Dephospho-CoA kinase, here a bacterial form, catalyses the last step of coenzyme A biosynthesis. The site addressed by the antibody Fv in this study spanned several helices, neighbouring loops and a little strand, and mixed nonpolar side chains with charged ones.

Target sequence: MLKVGLTGGIGAGKSEVSRLLDAYGAVIVDADKIAREVVEPGTPGLAAVVAEFGEDVLTPDGSLDRPKLGSVVFADSGRLAALNAIVHPLVGERSAELERLAEESDGAAVVVHDVPLLAENGLAPLYDLVLVVDASPKTQLDRLVRLRGMTEDDASARMAAQASREERLALADIVIGNDGPVEELEARVREVWDELRRRADEA

Starting Fv: VH: EVQLVQSGAEVKKPGSSVKVSCKASGYTFDGSSIHWVRQAPGQGLEWIGEIIPERDHTNYNQKFKDRATLTVDKSTSTAYMELSSLRSEDTAVYYCARRELYFDEPGSLDIWGQGTLVTVSS VL: DIQMTQSPSSVSASVGDRVTITCKASQGIIDQLAWYQQKPGKSPKLLIYAGHRLQSGVPSRFSDSGSGTDFTLTISSLQPEDFATYFCQQSRYLPWTFGGGTKVEIK

Co-folded model of the target and the binder:
């Protein structure tokens, strides 16, 4: 099994790279998606959240009212810490389970962890190699404004809150440029997939 | 209860080595890193390095690179810091501290061991 | 190495006073700064970590502000148990570095 960390700046196109790698045969571990899944109705995670925060954080259909919970933890960092104490272990357990299933299914599996804050949180040592999806600051800004409807000021502020482009690139074992049309990205991701598969076969 | 329990105080001669242990309990050892920080008497805090147990990955302060060795025993959830070629200026309290490695927030040193006094004197 | 400059080095204050401690990084660290409290003979205790997040169990009279290079810890109403030394610490760049400390003395 090859354990790969995938990251990139806001608006660089990391989600499209993840989708392409999935389509080629990678096992995608998306910690944000898992964090939502571990607290869906009927899970031990939701039961633990209700035990900590009360039933008032539920919608009438029994699912988690995410805007309401968000307001509660935004106002009180101690409540955020309590939520994270429930969610973080469950994400870790599910991520480890997905890795075990991937390796049992294919000893040469390529498991790609989608980690937006890889650089900021110092997580690179957890992976066999790091992929960085890279776009120029101009491309990032243009995409955030046009595709996500952000103001230029808000987009610039979010970009400035992240690790710099230089810092992300310094962590990269492989860089996937995404300043061009989708066809160029697809060709590059295919090339990267072939390399990842080659390295996983050597393990 | 999450805790880090360190080995007891040591008195050492210059030129010798010391190995301090840090036993973790109450949390998943592999999901965190262990940092080592020292404090000379009446002084501030100095970072020595970290070890990430999952891959035995280490980062050292360059000051200590040639003298410090960080290791773990995953089977006992214990981290070790060995400092060699001891000098009188190495007299300090040595702390281990935990940093959680999360996908969605930066970690900090949220749990500290009680400290281990190492005295280096002739 | 990132130099963390803390001021003042000490302060004397009365119970109920607002106390402000500053910390300056020699280069930008975004918001990757933590504050620790250390009482005599004890280990440091985490108060506030990156993103201005108050650690669980820490009283709400502790807060911080700042980003980039300039950071401030505020104790809004000093209590007798707040007599301690306070350290800032950056975690953006290796080696991790601490400020020199600020000793807060009651009275």
């Amino acid at each position: 099994m090859l354990k790969v960390g995938l990251t990139g700046g806001i608006g660089a196109g990391k989600s499209e790279v993840s989708r392409l790698l999935d389509a080629y045969g990678a096992v995608i571990v998306d910690a944000d998606k898992i964090a939502r899944e571990v607290v869906e109705p009927g899970t031990p995670g939701l039961a633990a959240v209700v035990a900590e925060f009360g039933e008032d954080v539920l919608t009438p259909d029994g699912s988690l009212d995410r805007p309401k919970l968000g307001s509660v933890v935004f106002a009180d960092s101690g409540r955020l810490a309590a939520l994270n104490a429930i969610v973080h272990p469950l994400v870790g357990e599910r991520s480890a389970e997905l890795e075990r299933l991937a390796e049992e299914s294919d000893g040469a599996a390529v498991v790609v962890h989608d980690v937006p804050l890889l650089a900021e949180n110092g997580l690179a040592p957890l992976y066999d190699l790091v992929l960085v999806v890279d776009a120029s600051p101009k491309t990032q800004l243009d995409r955030l404004v046009r595709l996500r409807g952000m103001t230029e000021d808000d987009a610039s502020a979010r970009m400035a809150a992240q690790a710099s482009r230089e810092e992300r690139l310094a962590l990269a074992d492989i860089v996937i440029g995404n300043d061009g049309p989708v066809e160029e990205l697809e060709a590059r991701v295919r090339e990267v997939w072939d390399e990842l598969r080659r390295r996983a076969d050597e393990a | 209860e999450v805790q880090l329990v360190q080995s007891g105080a040591e008195v050492k001669k210059p030129g010798s080595s010391v190995k301090v242990s840090c036993k973790a309990s109450g949390y998943t050892f592999d999901g965190s890193s262990i940092h080592w920080v020292r404090q000379a008497p009446g002084q501030g805090l100095e970072w020595i390095g970290e070890i990430i147990p999952e891959r035995d990955h280490t980062n050292y302060n360059q000051k200590f690179k040639d003298r410090a060795t960080l290791t773990v025993d995953k089977s006992t959830s214990t981290a070790y810091m060995e400092l060699s070629s001891l000098r009188s200026e190495d007299t300090a309290v040595y702390y281990c501290a935990r940093r959680e490695l999360y996908f969605d927030e930066p970690g900090s040193l949220d749990i500290w061991g009680q400290g281990t006094l190492v005295t280096v004197s002739s | 190495d990132i130099q963390m400059t803390q001021s003042p080095s000490s302060v004397s204050a009365s119970v109920g006073d607002r106390v402000t401690i500053t910390c300056k990084a020699s280069q930008g660290i975004i918001d990757q700064l933590a504050w620790y409290q250390q009482k005599p003979g004890k280990s440091p205790k985490l108060l506030i970590y990156a993103g201005h997040r108050l650690q669980s169990g820490v009283p709400s009279r502790f807060s911080d502000s700042g980003s980039g290079t300039d950071f401030t810890l505020t104790i809004s109403s000093l209590q007798p148990e707040d007599f301690a030394t306070y350290f800032c610490q950056q975690s953006r760049y290796l080696p991790w570095t601490f400020g020199g400390g600020t000793k807060v003395e009651i009275k």

All structures and effects on binding were computed, and none was measured. Antibody residues carry the prefix VH or VL and are numbered sequentially along each chain, not by an antibody convention; residues without a prefix belong to the kinase.

The first design carried VH His57Met, replacing a CDR-H2 histidine that rested on Pro125. The substitution was predicted to weaken binding greatly. No reliable model of the complex emerged, which suggested that a flexible chain was a poor substitute for a ring lying against proline.

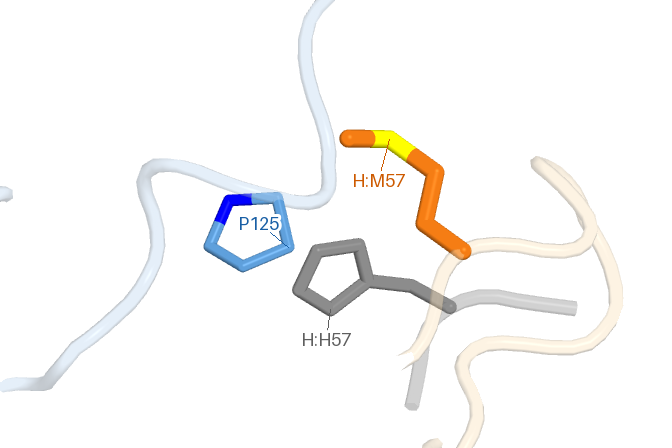
VH His57Met beside Pro125, with the old side chain gray, the new one orange and the target blue. Dashes in these pictures mark polar contacts in a single prediction; the description keeps to bonds found in a majority of the models.

VH Asp104Asn removed the charge from a CDR-H3 residue that touched and hydrogen-bonded to His88. Predicted binding was essentially unchanged, and the starting Fv remained the working design. The asparagine bonded to Asp32 instead, while VH Phe103 lost contact with that residue, apparently an even exchange.

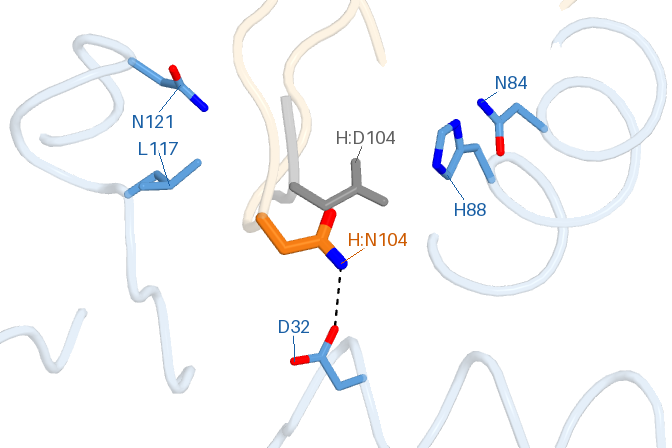
VH Asp104Asn with Asp32, Asn84 and His88.

Next door, VH Phe103Pro replaced an aromatic residue that lay against Ala31, Asp32 and Val91 and bonded through its backbone to Asn121. This was predicted to strengthen binding, and it became the working design. Proline sat against Val115 and formed a main-chain hydrogen bond with the Leu117 backbone, while VH Asp104 moved from His88 to Pro116. The compact residue probably let the loop settle closely along this stretch of the kinase.

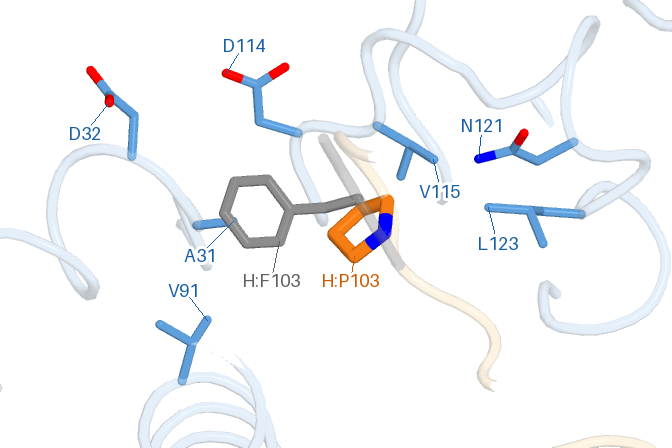
VH Phe103Pro with Ala31, Asp32, Val91, Val115 and Asn121.

VH Pro103Leu then exchanged that proline, with its contacts to Val115 and Leu117, for a longer aliphatic residue. A large weakening of binding was predicted, and proline stayed. The Fv could not be placed with confidence; leucine may have reached too far to fit where proline did.

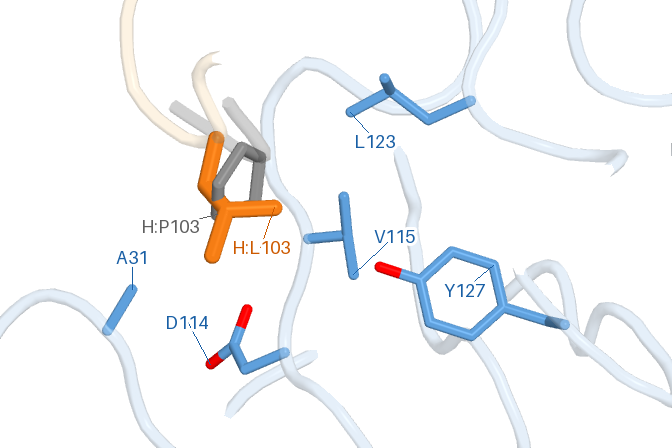
VH Pro103Leu with Asp114, Val115, Leu123 and Tyr127.

In VH His57Gln, the histidine on Pro125 gave way to a polar amide. The change was predicted to weaken binding severely and left the binding mode uncertain. Glutamine can mimic some of histidine's hydrogen bonding but lacks its ring, so shape seemed to matter more than polarity.

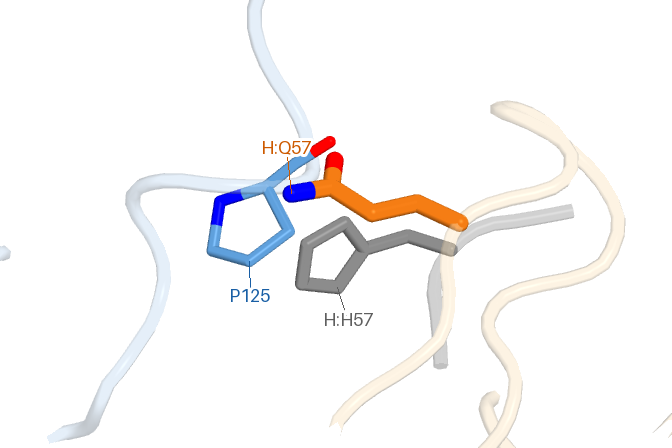
VH His57Gln beside Pro125.

VH Asp104Phe put a large hydrophobic group in place of the aspartate now touching Pro116. It made little difference to predicted binding and was not kept. The ring reached Ala31 and Asp32 as well as Pro116, and VL Gln32 gained a hydrogen bond to the Glu120 backbone. Why the added contacts brought no benefit was unclear.

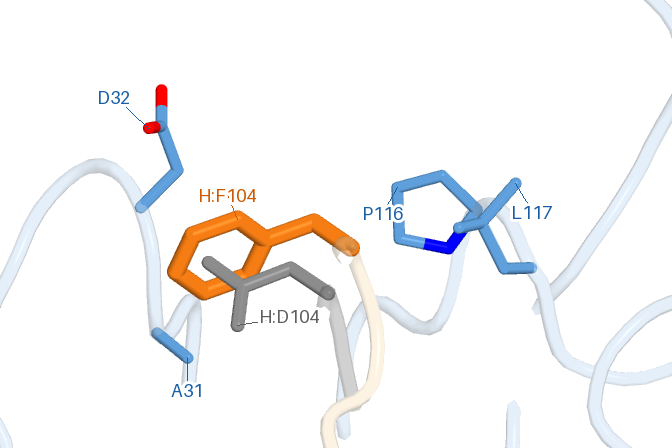
VH Asp104Phe with Ala31, Asp32, Pro116 and Leu117.

In CDR-H2, VH Ile52Leu moved the branch point of a side chain that leaned on Pro125. The substitution was predicted to strengthen binding and joined VH Pro103 in the working design. Leucine met Leu126 instead, perhaps fitting this nonpolar patch more comfortably. Other contacts shifted too: VH Tyr102 gained a hydrogen bond to His88, VH Glu105 drew away from His88, and VH Arg55 lost a bond to the Pro125 backbone.

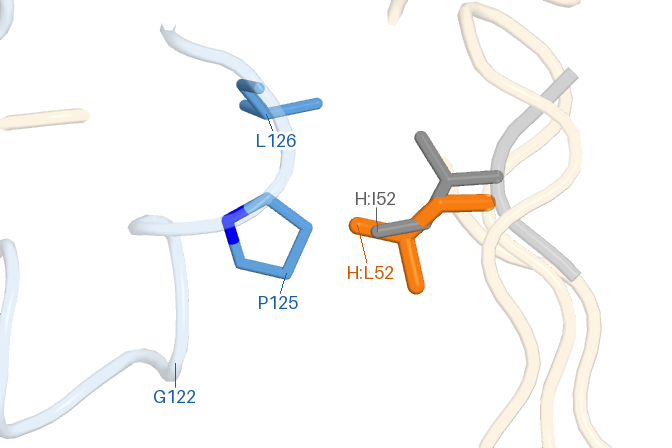
VH Ile52Leu with Gly122, Pro125 and Leu126.

VH Asp104Asn recurred in this new background, where the aspartate lay against Pro116. Predicted binding held level, and aspartate was retained. Asparagine preserved the contact and added a hydrogen bond to Asp32, which may only have repaid the cost of displacing water.

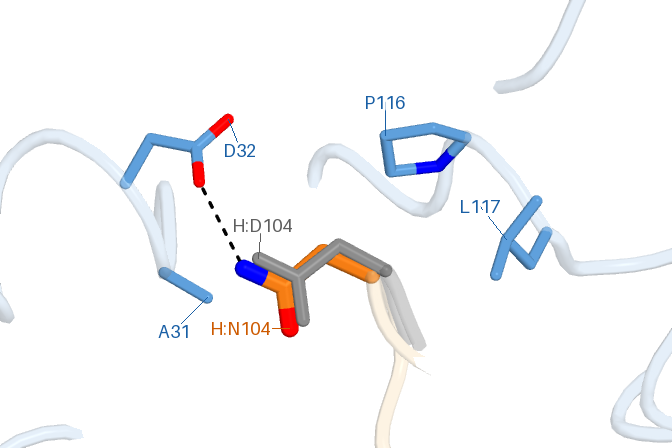
VH Asp104Asn with Ala31, Asp32, Pro116 and Leu117.

VH Arg55Glu reversed a charge in CDR-H2. The arginine had formed a salt bridge with Asp128, bonded to the Leu126 backbone and lain along Leu126 and Tyr127. Binding was predicted to weaken sharply, and no dependable complex was obtained. Glutamate could not donate that hydrogen bond and would probably have been repelled by Asp128.

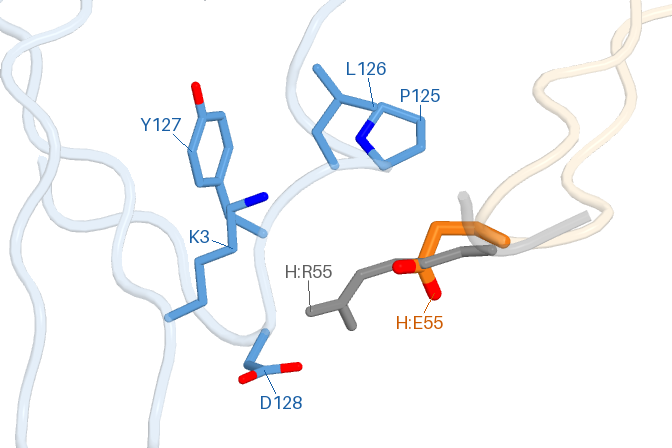
VH Arg55Glu with Lys3, Leu126, Tyr127 and Asp128.

VH Arg99Met altered a CDR-H3 arginine that hydrogen-bonded to the backbone of Asn121. This too was predicted to weaken binding greatly. Methionine only grazed Asn121, suggesting that a long side chain was of little use here without a hydrogen-bond donor at its tip.

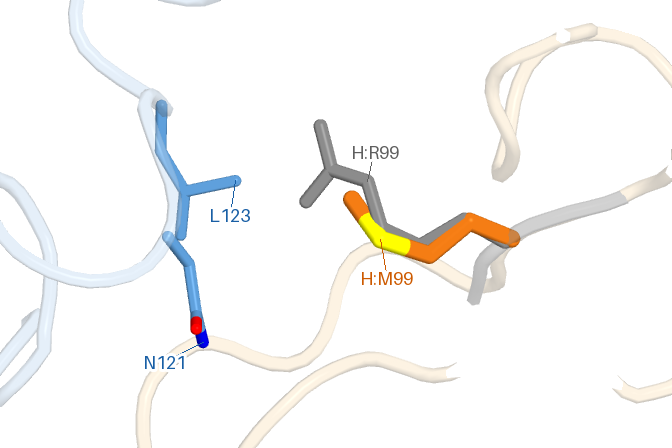
VH Arg99Met with Asn121 and Leu123.

VH Pro53Val changed a CDR-H2 residue that had no persistent contact with the kinase. It was predicted to strengthen binding and was carried into the working design. Valine made no lasting contact either, but adjacent VH Leu52 now reached Pro125 in addition to Leu126. The effect was probably indirect, with release of proline's backbone constraint letting the neighbour seat more fully.

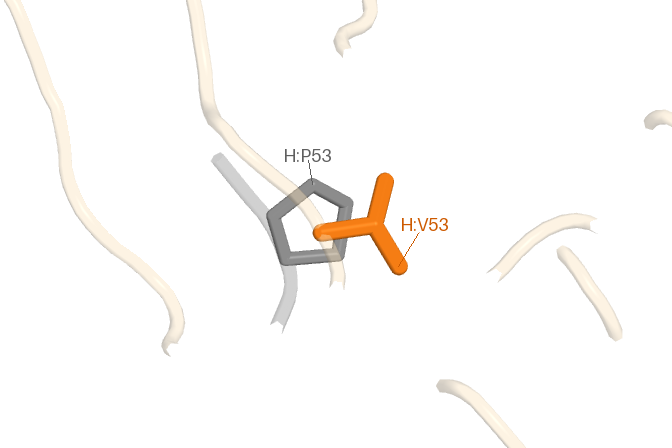
VH Pro53Val, with no target residue near enough to be drawn.

In CDR-L1, VL Gln32Tyr enlarged a residue that only brushed Glu120. The prediction showed no appreciable change in binding, so glutamine stayed. Tyrosine lay against Glu120, and VH Pro106 came into contact with Leu117. Covering a carboxylate with an aromatic ring may have cost about as much as it returned.

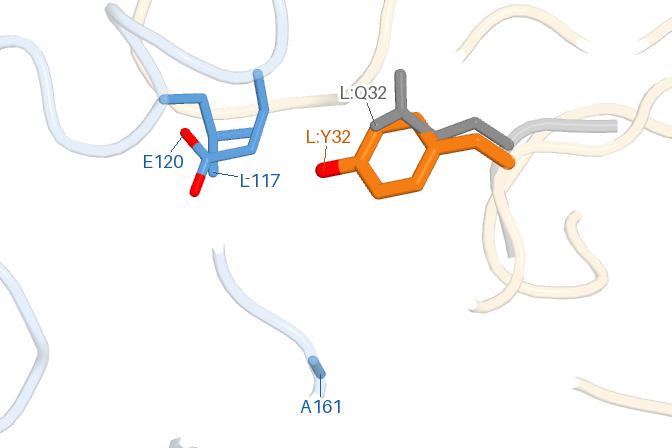
VL Gln32Tyr with Leu117, Glu120 and Ala161.

VL Arg92Tyr replaced the CDR-L3 arginine that formed a salt bridge with Glu167. Much weaker binding was predicted, and the position of the Fv became uncertain. A neutral tyrosine could not supply the ion pair, whose loss was the likely cause.

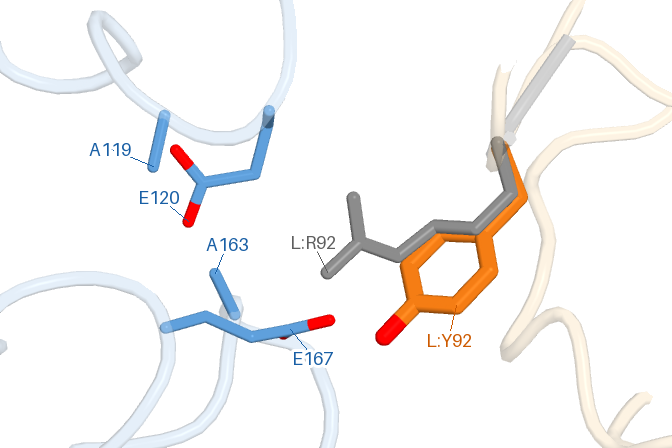
VL Arg92Tyr laid onto the earlier design's pose, with Ala119, Glu120, Ala163 and Glu167.

VH Pro103Val placed a short, branched residue where proline touched Val115 and bonded to Leu117. Binding was predicted to stay about the same, and proline was kept. Valine preserved both interactions and also touched Pro116. Given the results with phenylalanine and leucine, compactness appeared to count for more than the proline ring itself.

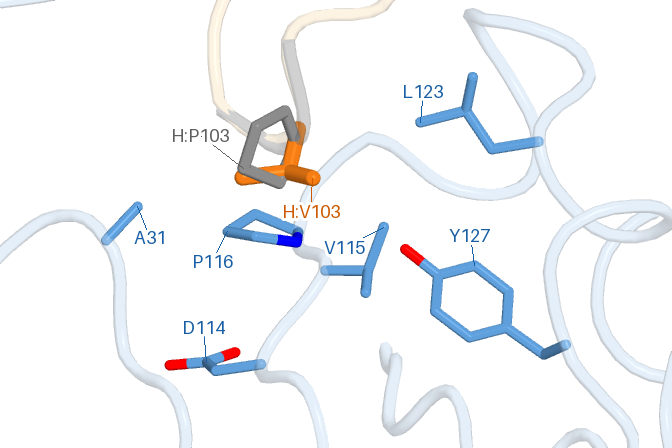
VH Pro103Val with Asp114, Val115, Pro116 and Leu123.

VH His57Tyr exchanged the histidine on Pro125 for another aromatic residue. It was predicted neither to strengthen nor to weaken binding appreciably, and histidine remained. Tyrosine maintained the contact with Pro125. Set beside methionine and glutamine, it supported the inference that this position needed a flat ring facing the proline.

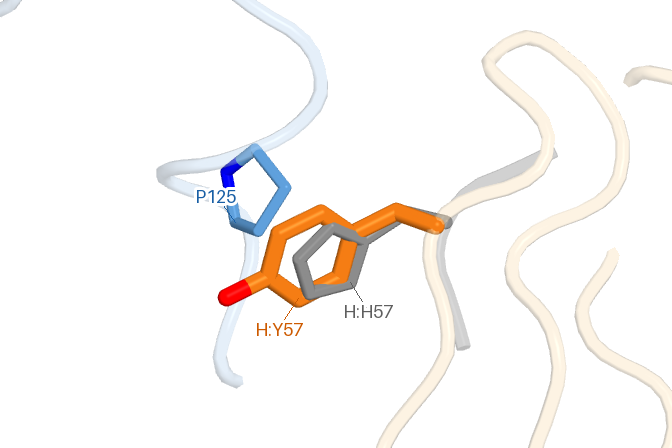
VH His57Tyr beside Pro125.

The best design overall combined VH Phe103Pro, VH Ile52Leu and VH Pro53Val. It was predicted to bind far more strongly than the starting Fv, through a confidently modelled interface.

Final Fv: VH: EVQLVQSGAEVKKPGSSVKVSCKASGYTFDGSSIHWVRQAPGQGLEWIGEILVERDHTNYNQKFKDRATLTVDKSTSTAYMELSSLRSEDTAVYYCARRELYPDEPGSLDIWGQGTLVTVSS VL: DIQMTQSPSSVSASVGDRVTITCKASQGIIDQLAWYQQKPGKSPKLLIYAGHRLQSGVPSRFSDSGSGTDFTLTISSLQPEDFATYFCQQSRYLPWTFGGGTKVEIK

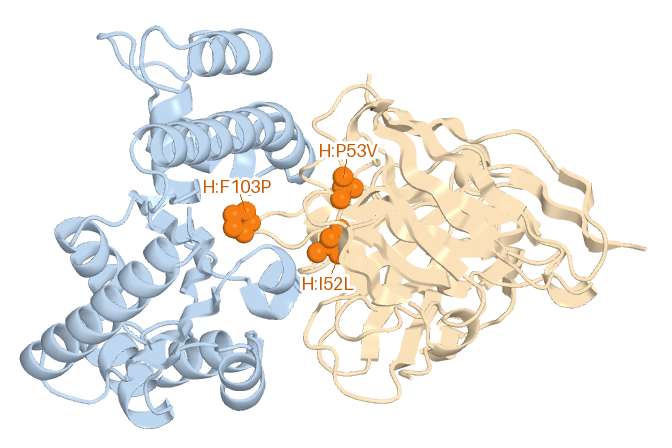
The final complex, with the kinase pale blue, the Fv pale orange and the substituted side chains as orange spheres.

Taken together, the predictions favored a binder that followed the kinase from Val115 to Asp128. In CDR-H3 this meant a compact proline or valine at VH 103, with its backbone paired to Leu117, and VH Arg99 bonding to the Asn121 backbone. Around Pro125 and Leu126 they favored leucine at VH 52, valine over proline at VH 53, and an aromatic ring at VH 57. Positive charges at VH Arg55 and VL Arg92 complemented Asp128 and Glu167. Extra contact at VH 104 or VL 32 offered no clear predicted gain. The changes to avoid were reversing or removing the charge of those arginines, putting a flexible chain at VH 57, and placing a bulkier residue, especially leucine, at VH 103.